Antibody substitutions at the pocket of yeast FK506-binding protein 1

The surface this antibody Fv covers on FK506-binding protein 1 from Saccharomyces cerevisiae is a pocket lined with aromatic side chains, together with the loops around it, which mix exposed hydrophobic residues with a few charged ones.

Target: SEVIEGNVKIDRISPGDGATFPKTGDLVTIHYTGTLENGQKFDSSVDRGSPFQCNIGVGQVIKGWDVGIPKLSVGEKARLTIPGPYAYGPRGFPGLIPPNSTLVFDVELLKVN

Starting design: VH: QVQLQESGPGLVKPSETLSLTCTVSGFTFDNYLVHWVRQAPGKGLEWLGVINFEEDTTYNTPFTSRLTISVDTSKNQFSLKLSSVTAADTAVYYCARETPMRSEHWGQGTLVTVSS VL: EIVLTQSPDFQSVTPKEKVTITCRASQSILFFLHWYQQKPDQSPKLLIKHADLLASGIPSRFSGSGSGTDFTLTINSLEAEDAATYYCQQDYSIFLTFGQGTKLEIK

Here is the predicted structure of the unmutated complex.
Amino acid sequence: SEVIEGNVKIDRISPGDGATFPKTGDLVTIHYTGTLENGQKFDSSVDRGSPFQCNIGVGQVIKGWDVGIPKLSVGEKARLTIPGPYAYGPRGFPGLIPPNSTLVFDVELLKVN
Amino acid sequence: QVQLQESGPGLVKPSETLSLTCTVSGFTFDNYLVHWVRQAPGKGLEWLGVINFEEDTTYNTPFTSRLTISVDTSKNQFSLKLSSVTAADTAVYYCARETPMRSEHWGQGTLVTVSS
Amino acid sequence: EIVLTQSPDFQSVTPKEKVTITCRASQSILFFLHWYQQKPDQSPKLLIKHADLLASGIPSRFSGSGSGTDFTLTINSLEAEDAATYYCQQDYSIFLTFGQGTKLEIK
């Protein structure tokens, strides 16, 4: 496993193009499934049938994504394990994510810009 | 293109109940939070409370006895009621939506004046 | 309750100068500190998320730094349009709080 800022862990599952990496502010298109450490799913773009889009590196998503997604190239599938401080911290997300939860995201970077 | 719009009476008499609505459009049904924040004229921002789609609420401590935040999920409509108002409750009231990915959107605000 | 204390409350500034605004938290909030700009008769606008991430569409003259209890917003070369009130805000706790605000005016 690769460990980056915030003890975010990247387990690469399927390689991408190895060349196209998101830069700060880029629009990324991603399929993801998010689970708690116990495996309980809390969110999935795959279940909704449509990819998620955001500008990366600008605080539109949790910090773990902002530091982790730029390490992936287009087409890559990876698992991001994101400790609480880089996810929702002590507050959590009421009704969905408990306080101090480590989150696991299976992600596929579909497109940059 | 999420849009939030606050609406309410503009003027409320002391001791009565202030009642506001926040209508949210431009999104599908997902888990999210709606916060209420106010700003008295010339003063700073004050967080009032939050509600999720499961109708769980958390209120700022000074308001726990007077504040009710509710939702009508069939209309994507959030409501704030503040009872026993005084001139100190005169403010611009904002609603703001927070998504599970932590993005946020603010309404334009609506002024409520408490005056006899 | 997590109290955020900003400094200064008010500053009269000259265009092109560097401006620094501080926010001190009453306890560690890690990096769950955000900065907003508010102009008269407008809703607050997000400038900086998570202490140091510049929000989309915000000019690069704005930057943020800090973690724990001490945070700084910097405007490297002030523009006339930057006259506004600036607030820090934390969401480390379910109970959100804002700093008291820092008003910047142009000399």

Every structure and outcome here comes from computer modelling, and none from a laboratory assay. Antibody residues are marked HC for the heavy chain or LC for the light chain, and unmarked residues belong to the target. Numbering runs sequentially along each chain. Each candidate is built from and compared with the working design, the best so far, which is initially the starting design.

What does LC I94Q do in CDR-L3, where the isoleucine rests against the target's R91 and P94?

Prediction: It is harmless, with no real gain, so the working design stays. Glutamine only grazes R91, suggesting that the isoleucine's contacts add little.

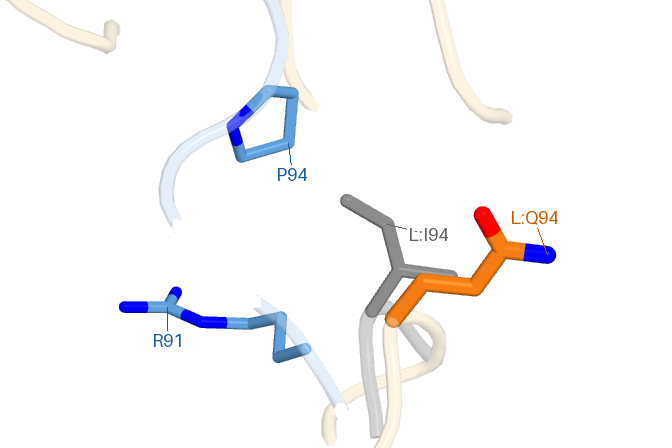
LC I94Q beside R91 and P94, with the old side chain gray, the new one orange and target residues blue. These views use one predicted model apiece and draw its polar contacts as dashes; the text goes by what most predictions agree on, which may be fewer bonds.

HC L33 in CDR-H1 lies on F93 and P94, while HC M101 in CDR-H3 reaches F52, V61 and W65 in the pocket. What follows from HC L33W/M101A?

Prediction: The pair greatly destabilizes the complex and is dropped. Tryptophan adds R91, while alanine makes backbone hydrogen bonds but packs against F52 alone. An underfilled pocket or a crowded rim could be responsible.

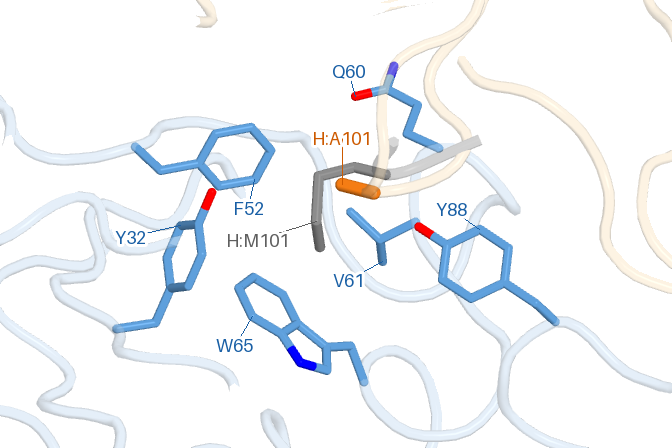
HC M101A among F52, V61, W65 and Y88.

How does HC M101Q, a polar replacement for that pocket methionine, fare?

Prediction: This one is harmless, though not adopted. Glutamine keeps F52 and hydrogen-bonds to Y32 and D43, which may repay the lost hydrophobic contact.

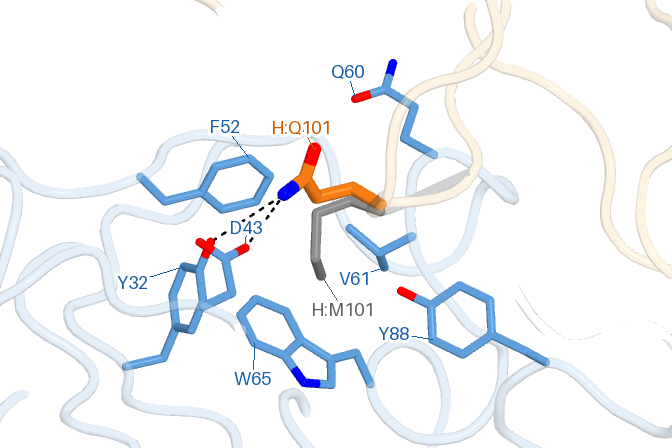
HC M101Q with Y32, D43, F52 and W65.

In CDR-L1, LC F32 covers P85, Y88 and G89. What about LC F32L?

Prediction: Stability is about unchanged, and phenylalanine stays. Leucine merely brushes P85, but new hydrogen bonds from HC R102 to A87 and Y88 may compensate.

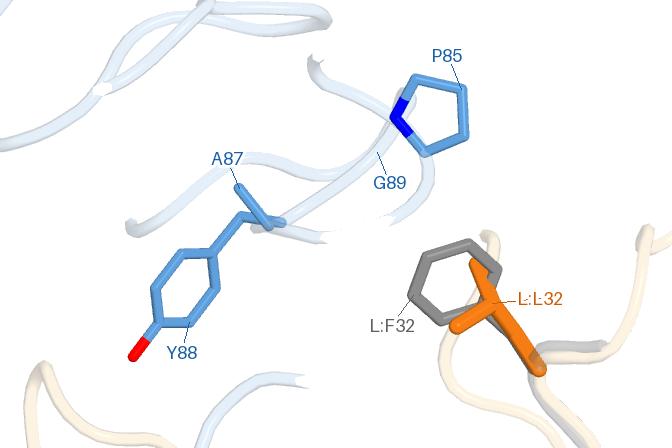
LC F32L next to P85, A87, Y88 and G89.

LC H50 in CDR-L2 leans on K63. What is the effect of LC H50W?

Prediction: It destabilizes the complex and is discarded. Tryptophan spreads over G59, V61, I62, K63 and D66, while contacts with Y88, F93 and L96 are lost elsewhere. The larger ring may shift how the antibody sits.

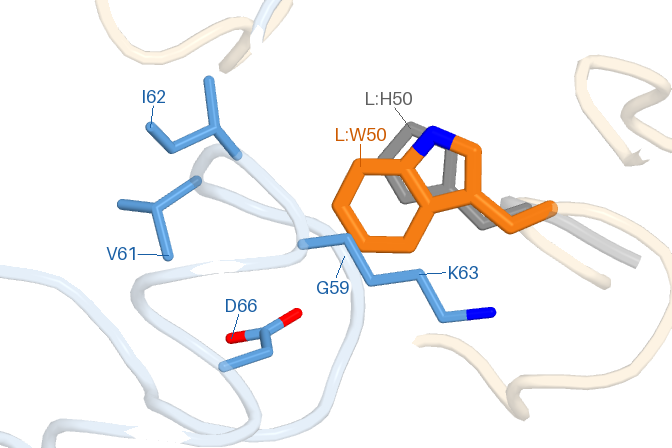
LC H50W with G59, V61, I62, K63 and D66.

HC N31 in CDR-H1 touches L96, HC L33 meets F93 and P94, and HC E98 in CDR-H3 contacts F93 and forms a salt bridge with R91. What comes of HC N31I/L33I/E98Q?

Prediction: Together they are harmless, but are not kept. The isoleucines retain L96 and F93, and glutamine gives up the salt bridge, which seems dispensable in this combination.

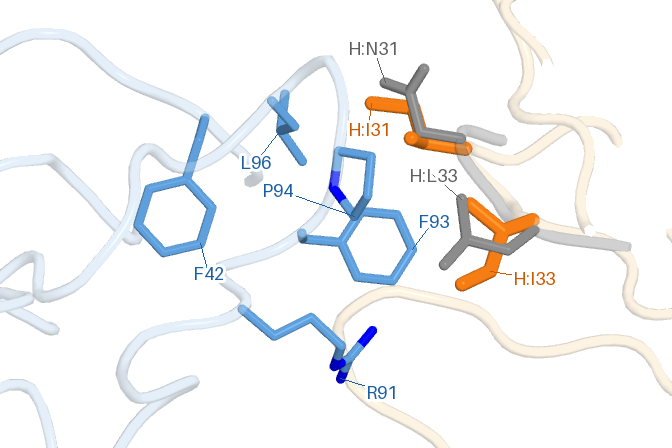
HC N31I/L33I near F93, P94 and L96.

HC P100 in CDR-H3 sits against F93 and L96, its backbone hydrogen-bonded to Y88. What if it changes along with the histidine beside K63, as HC P100M with LC H50V?

Prediction: The candidate is harmful and is set aside. Methionine adds F42 and I97, whereas valine nearly loses K63. Either the added bulk or the lost histidine contact could be the cost.

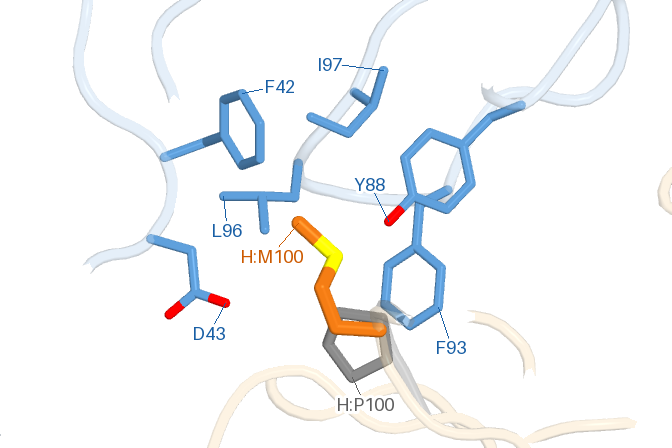
HC P100M among F42, Y88, F93, L96 and I97.

HC D30 in CDR-H1 skims R48, LC A55 in CDR-L2 skims V58, and LC I94 contacts R91 and P94. What does HC D30W with LC A55I/I94E do?

Prediction: It is very harmful and is not retained. None of the new side chains engages the target firmly, and the salt bridge from LC D52 to K63 disappears. That loss may matter, but this candidate alone singles out no substitution.

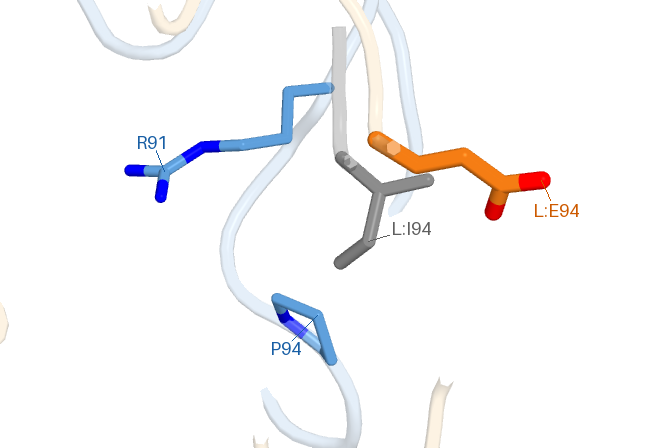
LC I94E beside R91 and P94.

What happens when HC L33D puts an acid in place of the leucine on F93 and P94?

Prediction: The complex is slightly destabilized, so leucine stays. Aspartate keeps F93 but loses P94, and its charge probably suits this nonpolar patch poorly.

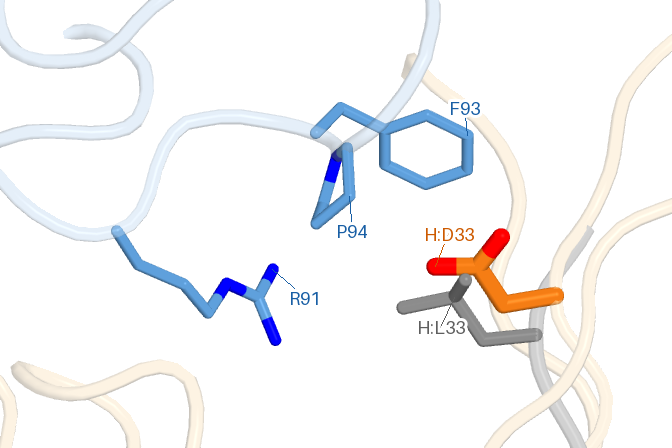
HC L33D with R91, F93 and P94.

LC L53 in CDR-L2 lies against the helix residue D66. How does LC L53Q compare?

Prediction: The effect is neutral, and the working design stands. Glutamine hydrogen-bonds to D66, perhaps an even trade for the leucine's packing.

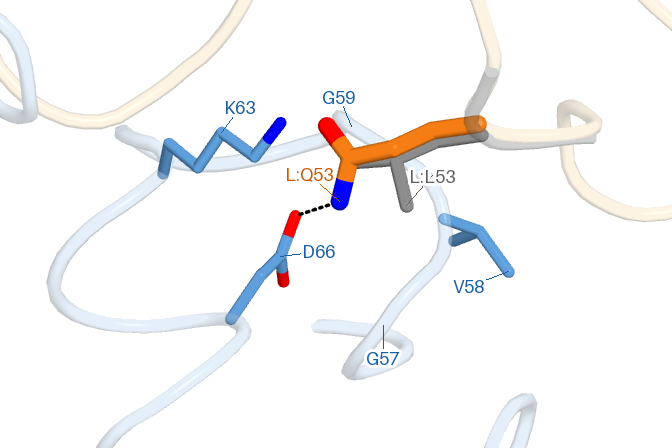
LC L53Q near V58, K63 and D66.

LC F31 in CDR-L1 spans K63, P85 and Y86, while LC L54 in CDR-L2 hardly reaches V58. What results from LC F31A/L54Y?

Prediction: The pair is harmless, without being taken up. Alanine has no lasting contact and tyrosine only faint ones. New backbone hydrogen bonds, from HC S103 to Q60 and LC H50 to K63, may offset the missing ring.

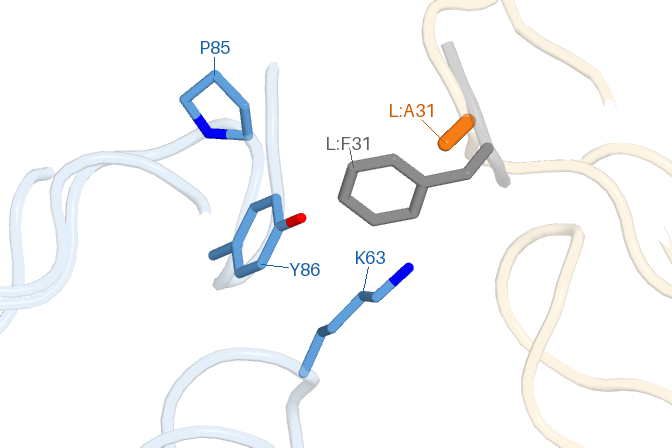
LC F31A with K63, P85 and Y86.

What does LC I94E do by itself, replacing the isoleucine on R91 and P94?

Prediction: Alone it is harmless, and isoleucine remains. Glutamate scarcely meets R91 despite their opposite charges. The earlier large loss therefore probably involves HC D30W, LC A55I or the combination.

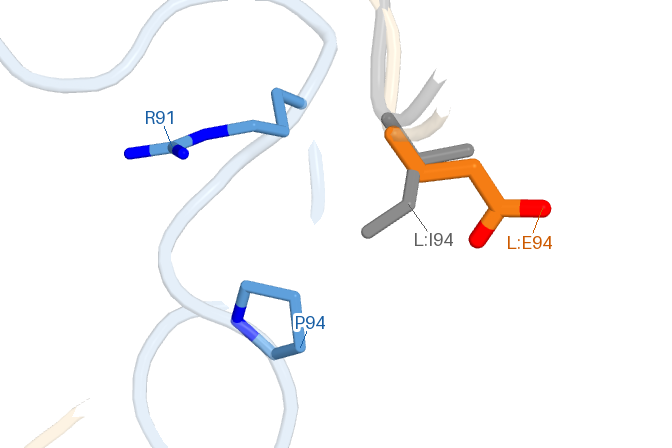
LC I94E next to R91 and P94.

HC R102 in CDR-H3 touches I62 and Y88, close to the similarly charged R91. How does HC R102W fare with LC I94W, at the site beside R91 and P94?

Prediction: These substitutions destabilize the complex and are left behind. HC W102 lies on F52, Q53, C54 and Q60, and LC W94 covers R91 through P94. Neighbors lose contacts with V61, P85 and F93, so the bulky rings may disturb the surrounding fit.

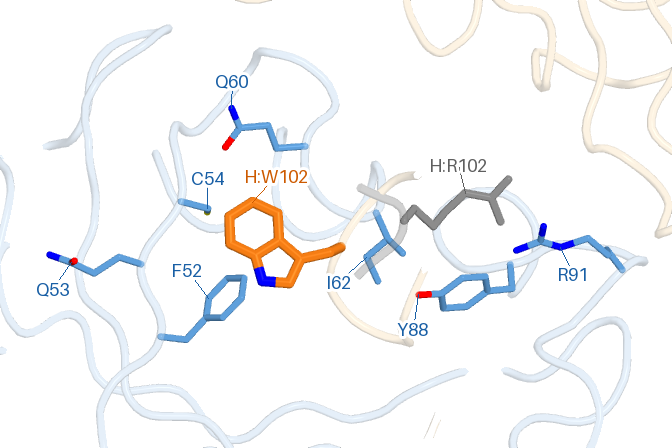
HC R102W among F52, Q53, C54, Q60, I62 and Y88.

What about HC P100V, at the proline that meets F93 and L96?

Prediction: It stabilizes the complex and enters the working design. Valine keeps those contacts and the backbone bond to Y88 and adds D43, while HC S103 gains a backbone hydrogen bond with Q60. A compact branched side chain may fill this spot while freeing the loop from proline's constraint.

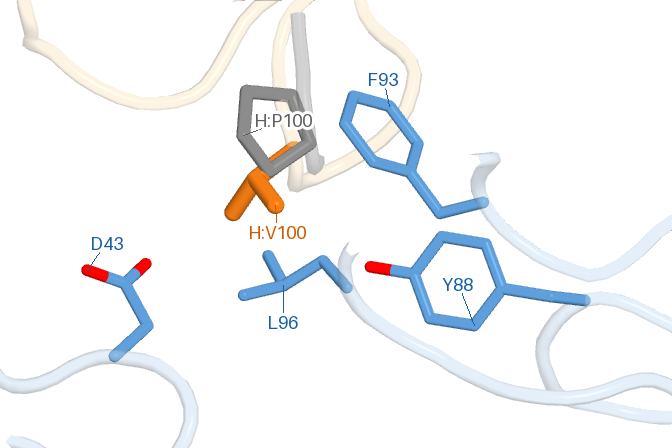
HC P100V with D43, Y88, F93 and L96.

Framework residue LC K49 touches G59, and in CDR-L2, LC H50 touches K63 and LC S56 touches V58. What is expected of LC K49Q/H50E/S56N?

Prediction: The set is strongly harmful and is rejected. Glutamine hydrogen-bonds to the G59 backbone and asparagine to N55, but glutamate hardly contacts K63, and HC S103 loses its bond to Q60. Histidine's removal is again a suspect, though it is not isolated here.

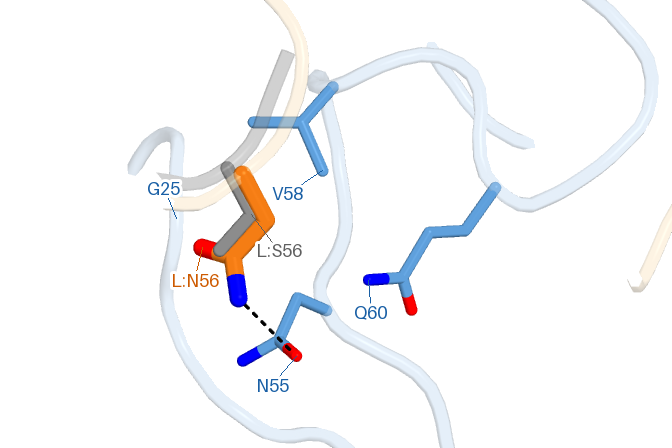
LC S56N near G25, N55, V58 and Q60.

HC E54 in CDR-H2 just reaches G95, LC F31 covers K63, P85 and Y86, and LC L53 meets D66. What does HC E54K with LC F31I/L53T bring?

Prediction: The combination is helpful and becomes the working design. Lysine hydrogen-bonds to the G95 backbone, isoleucine keeps K63 and Y86, and threonine rests on V58 and hydrogen-bonds to K63. Polar bonds on both sides of the pocket may explain the gain, though the credit cannot be divided.

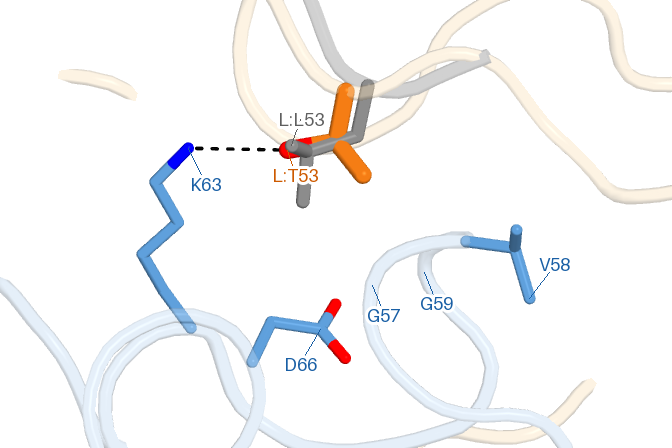
LC L53T with V58, G59, K63 and D66.

Neither HC V34 in CDR-H1 nor HC T58 in CDR-H2 consistently touches the target. What follows from HC V34S/T58Y?

Prediction: Stability hardly moves, and neither is kept. Serine stays out of contact and tyrosine reaches P94, but HC F53 leaves F93, G95 and L96, possibly cancelling any benefit.

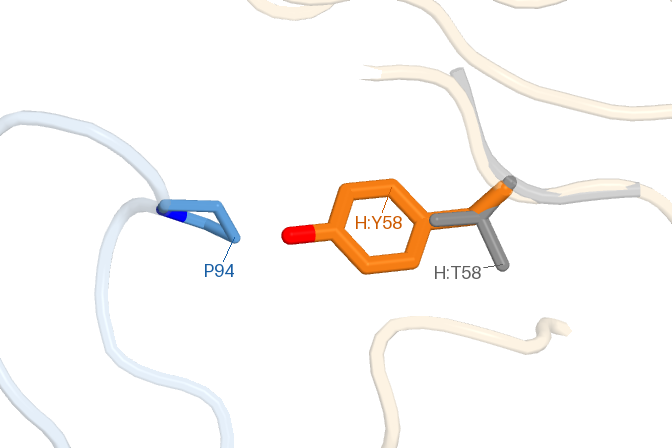
HC T58Y beside P94.

HC N31 lies on L96, and HC E104 in CDR-H3 has no regular target partner. How does HC N31L/E104P fare?

Prediction: It slightly stabilizes the complex, and both substitutions are carried forward. Leucine stays on L96 and proline has no steady contact. Nearby, HC V100 gains F42 and HC M101 gains Y32, while CDR-H3 gives up contacts with V61 and I62. A better hydrophobic match or a reshaped loop could account for the small gain.

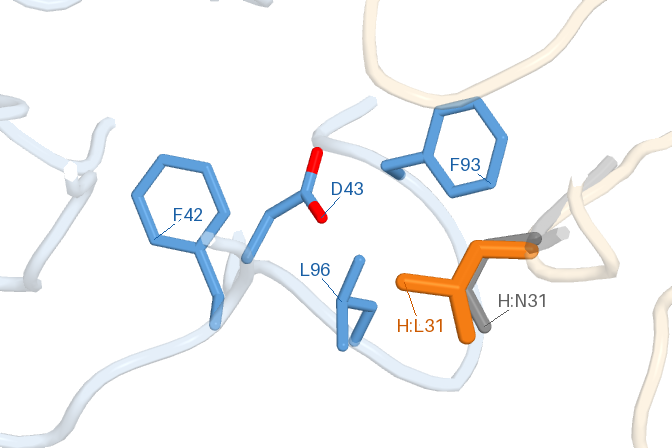
HC N31L near F42, D43, F93 and L96.

LC Y92 in CDR-L3 rests on P90 and shares a backbone hydrogen bond with R91. What does LC Y92I change?

Prediction: The substitution is harmless, and tyrosine stays. Isoleucine preserves both interactions, so the aromatic ring appears unnecessary.

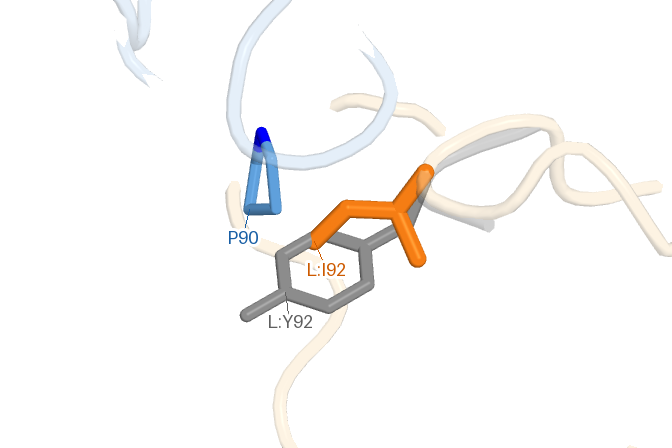
LC Y92I beside P90.

The best design overall carries HC N31L/E54K/P100V/E104P and LC F31I/L53T. It is predicted to form a far more stable complex than the starting design, and its interface is modelled with confidence.

Final design: VH: QVQLQESGPGLVKPSETLSLTCTVSGFTFDLYLVHWVRQAPGKGLEWLGVINFKEDTTYNTPFTSRLTISVDTSKNQFSLKLSSVTAADTAVYYCARETVMRSPHWGQGTLVTVSS VL: EIVLTQSPDFQSVTPKEKVTITCRASQSILIFLHWYQQKPDQSPKLLIKHADTLASGIPSRFSGSGSGTDFTLTINSLEAEDAATYYCQQDYSIFLTFGQGTKLEIK

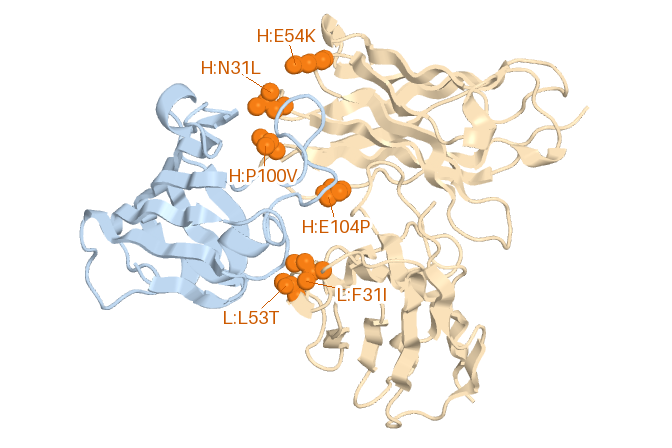
The whole final complex, with the target pale blue, the antibody pale orange and side chains that differ from the start as orange spheres.

What does this target want from a binder?

The predictions favor a CDR-H3 seated in the pocket. That means a compact valine at HC 100 against F42, D43, F93 and L96, a long side chain such as methionine or glutamine at HC 101, and backbone hydrogen bonds to Y88 and Q60. Along the loop from F93 to L96, they favor medium-sized hydrophobic residues at HC 31 and HC 33, and the best design adds lysine at HC 54 to reach the G95 backbone. Around K63, the favored arrangement keeps LC H50 and the LC D52 salt bridge, joined by LC I31 and LC T53. LC 32, LC 92 and LC 94 tolerate the single substitutions tried.

The predictions argue against an acid at HC 33, against replacing LC H50, and, less certainly, against shrinking HC M101 to alanine. Every candidate that introduces tryptophan is predicted to be harmful, although only LC H50W tests it alone. Fitting the pocket and its rim appears to matter more than touching more of the surface.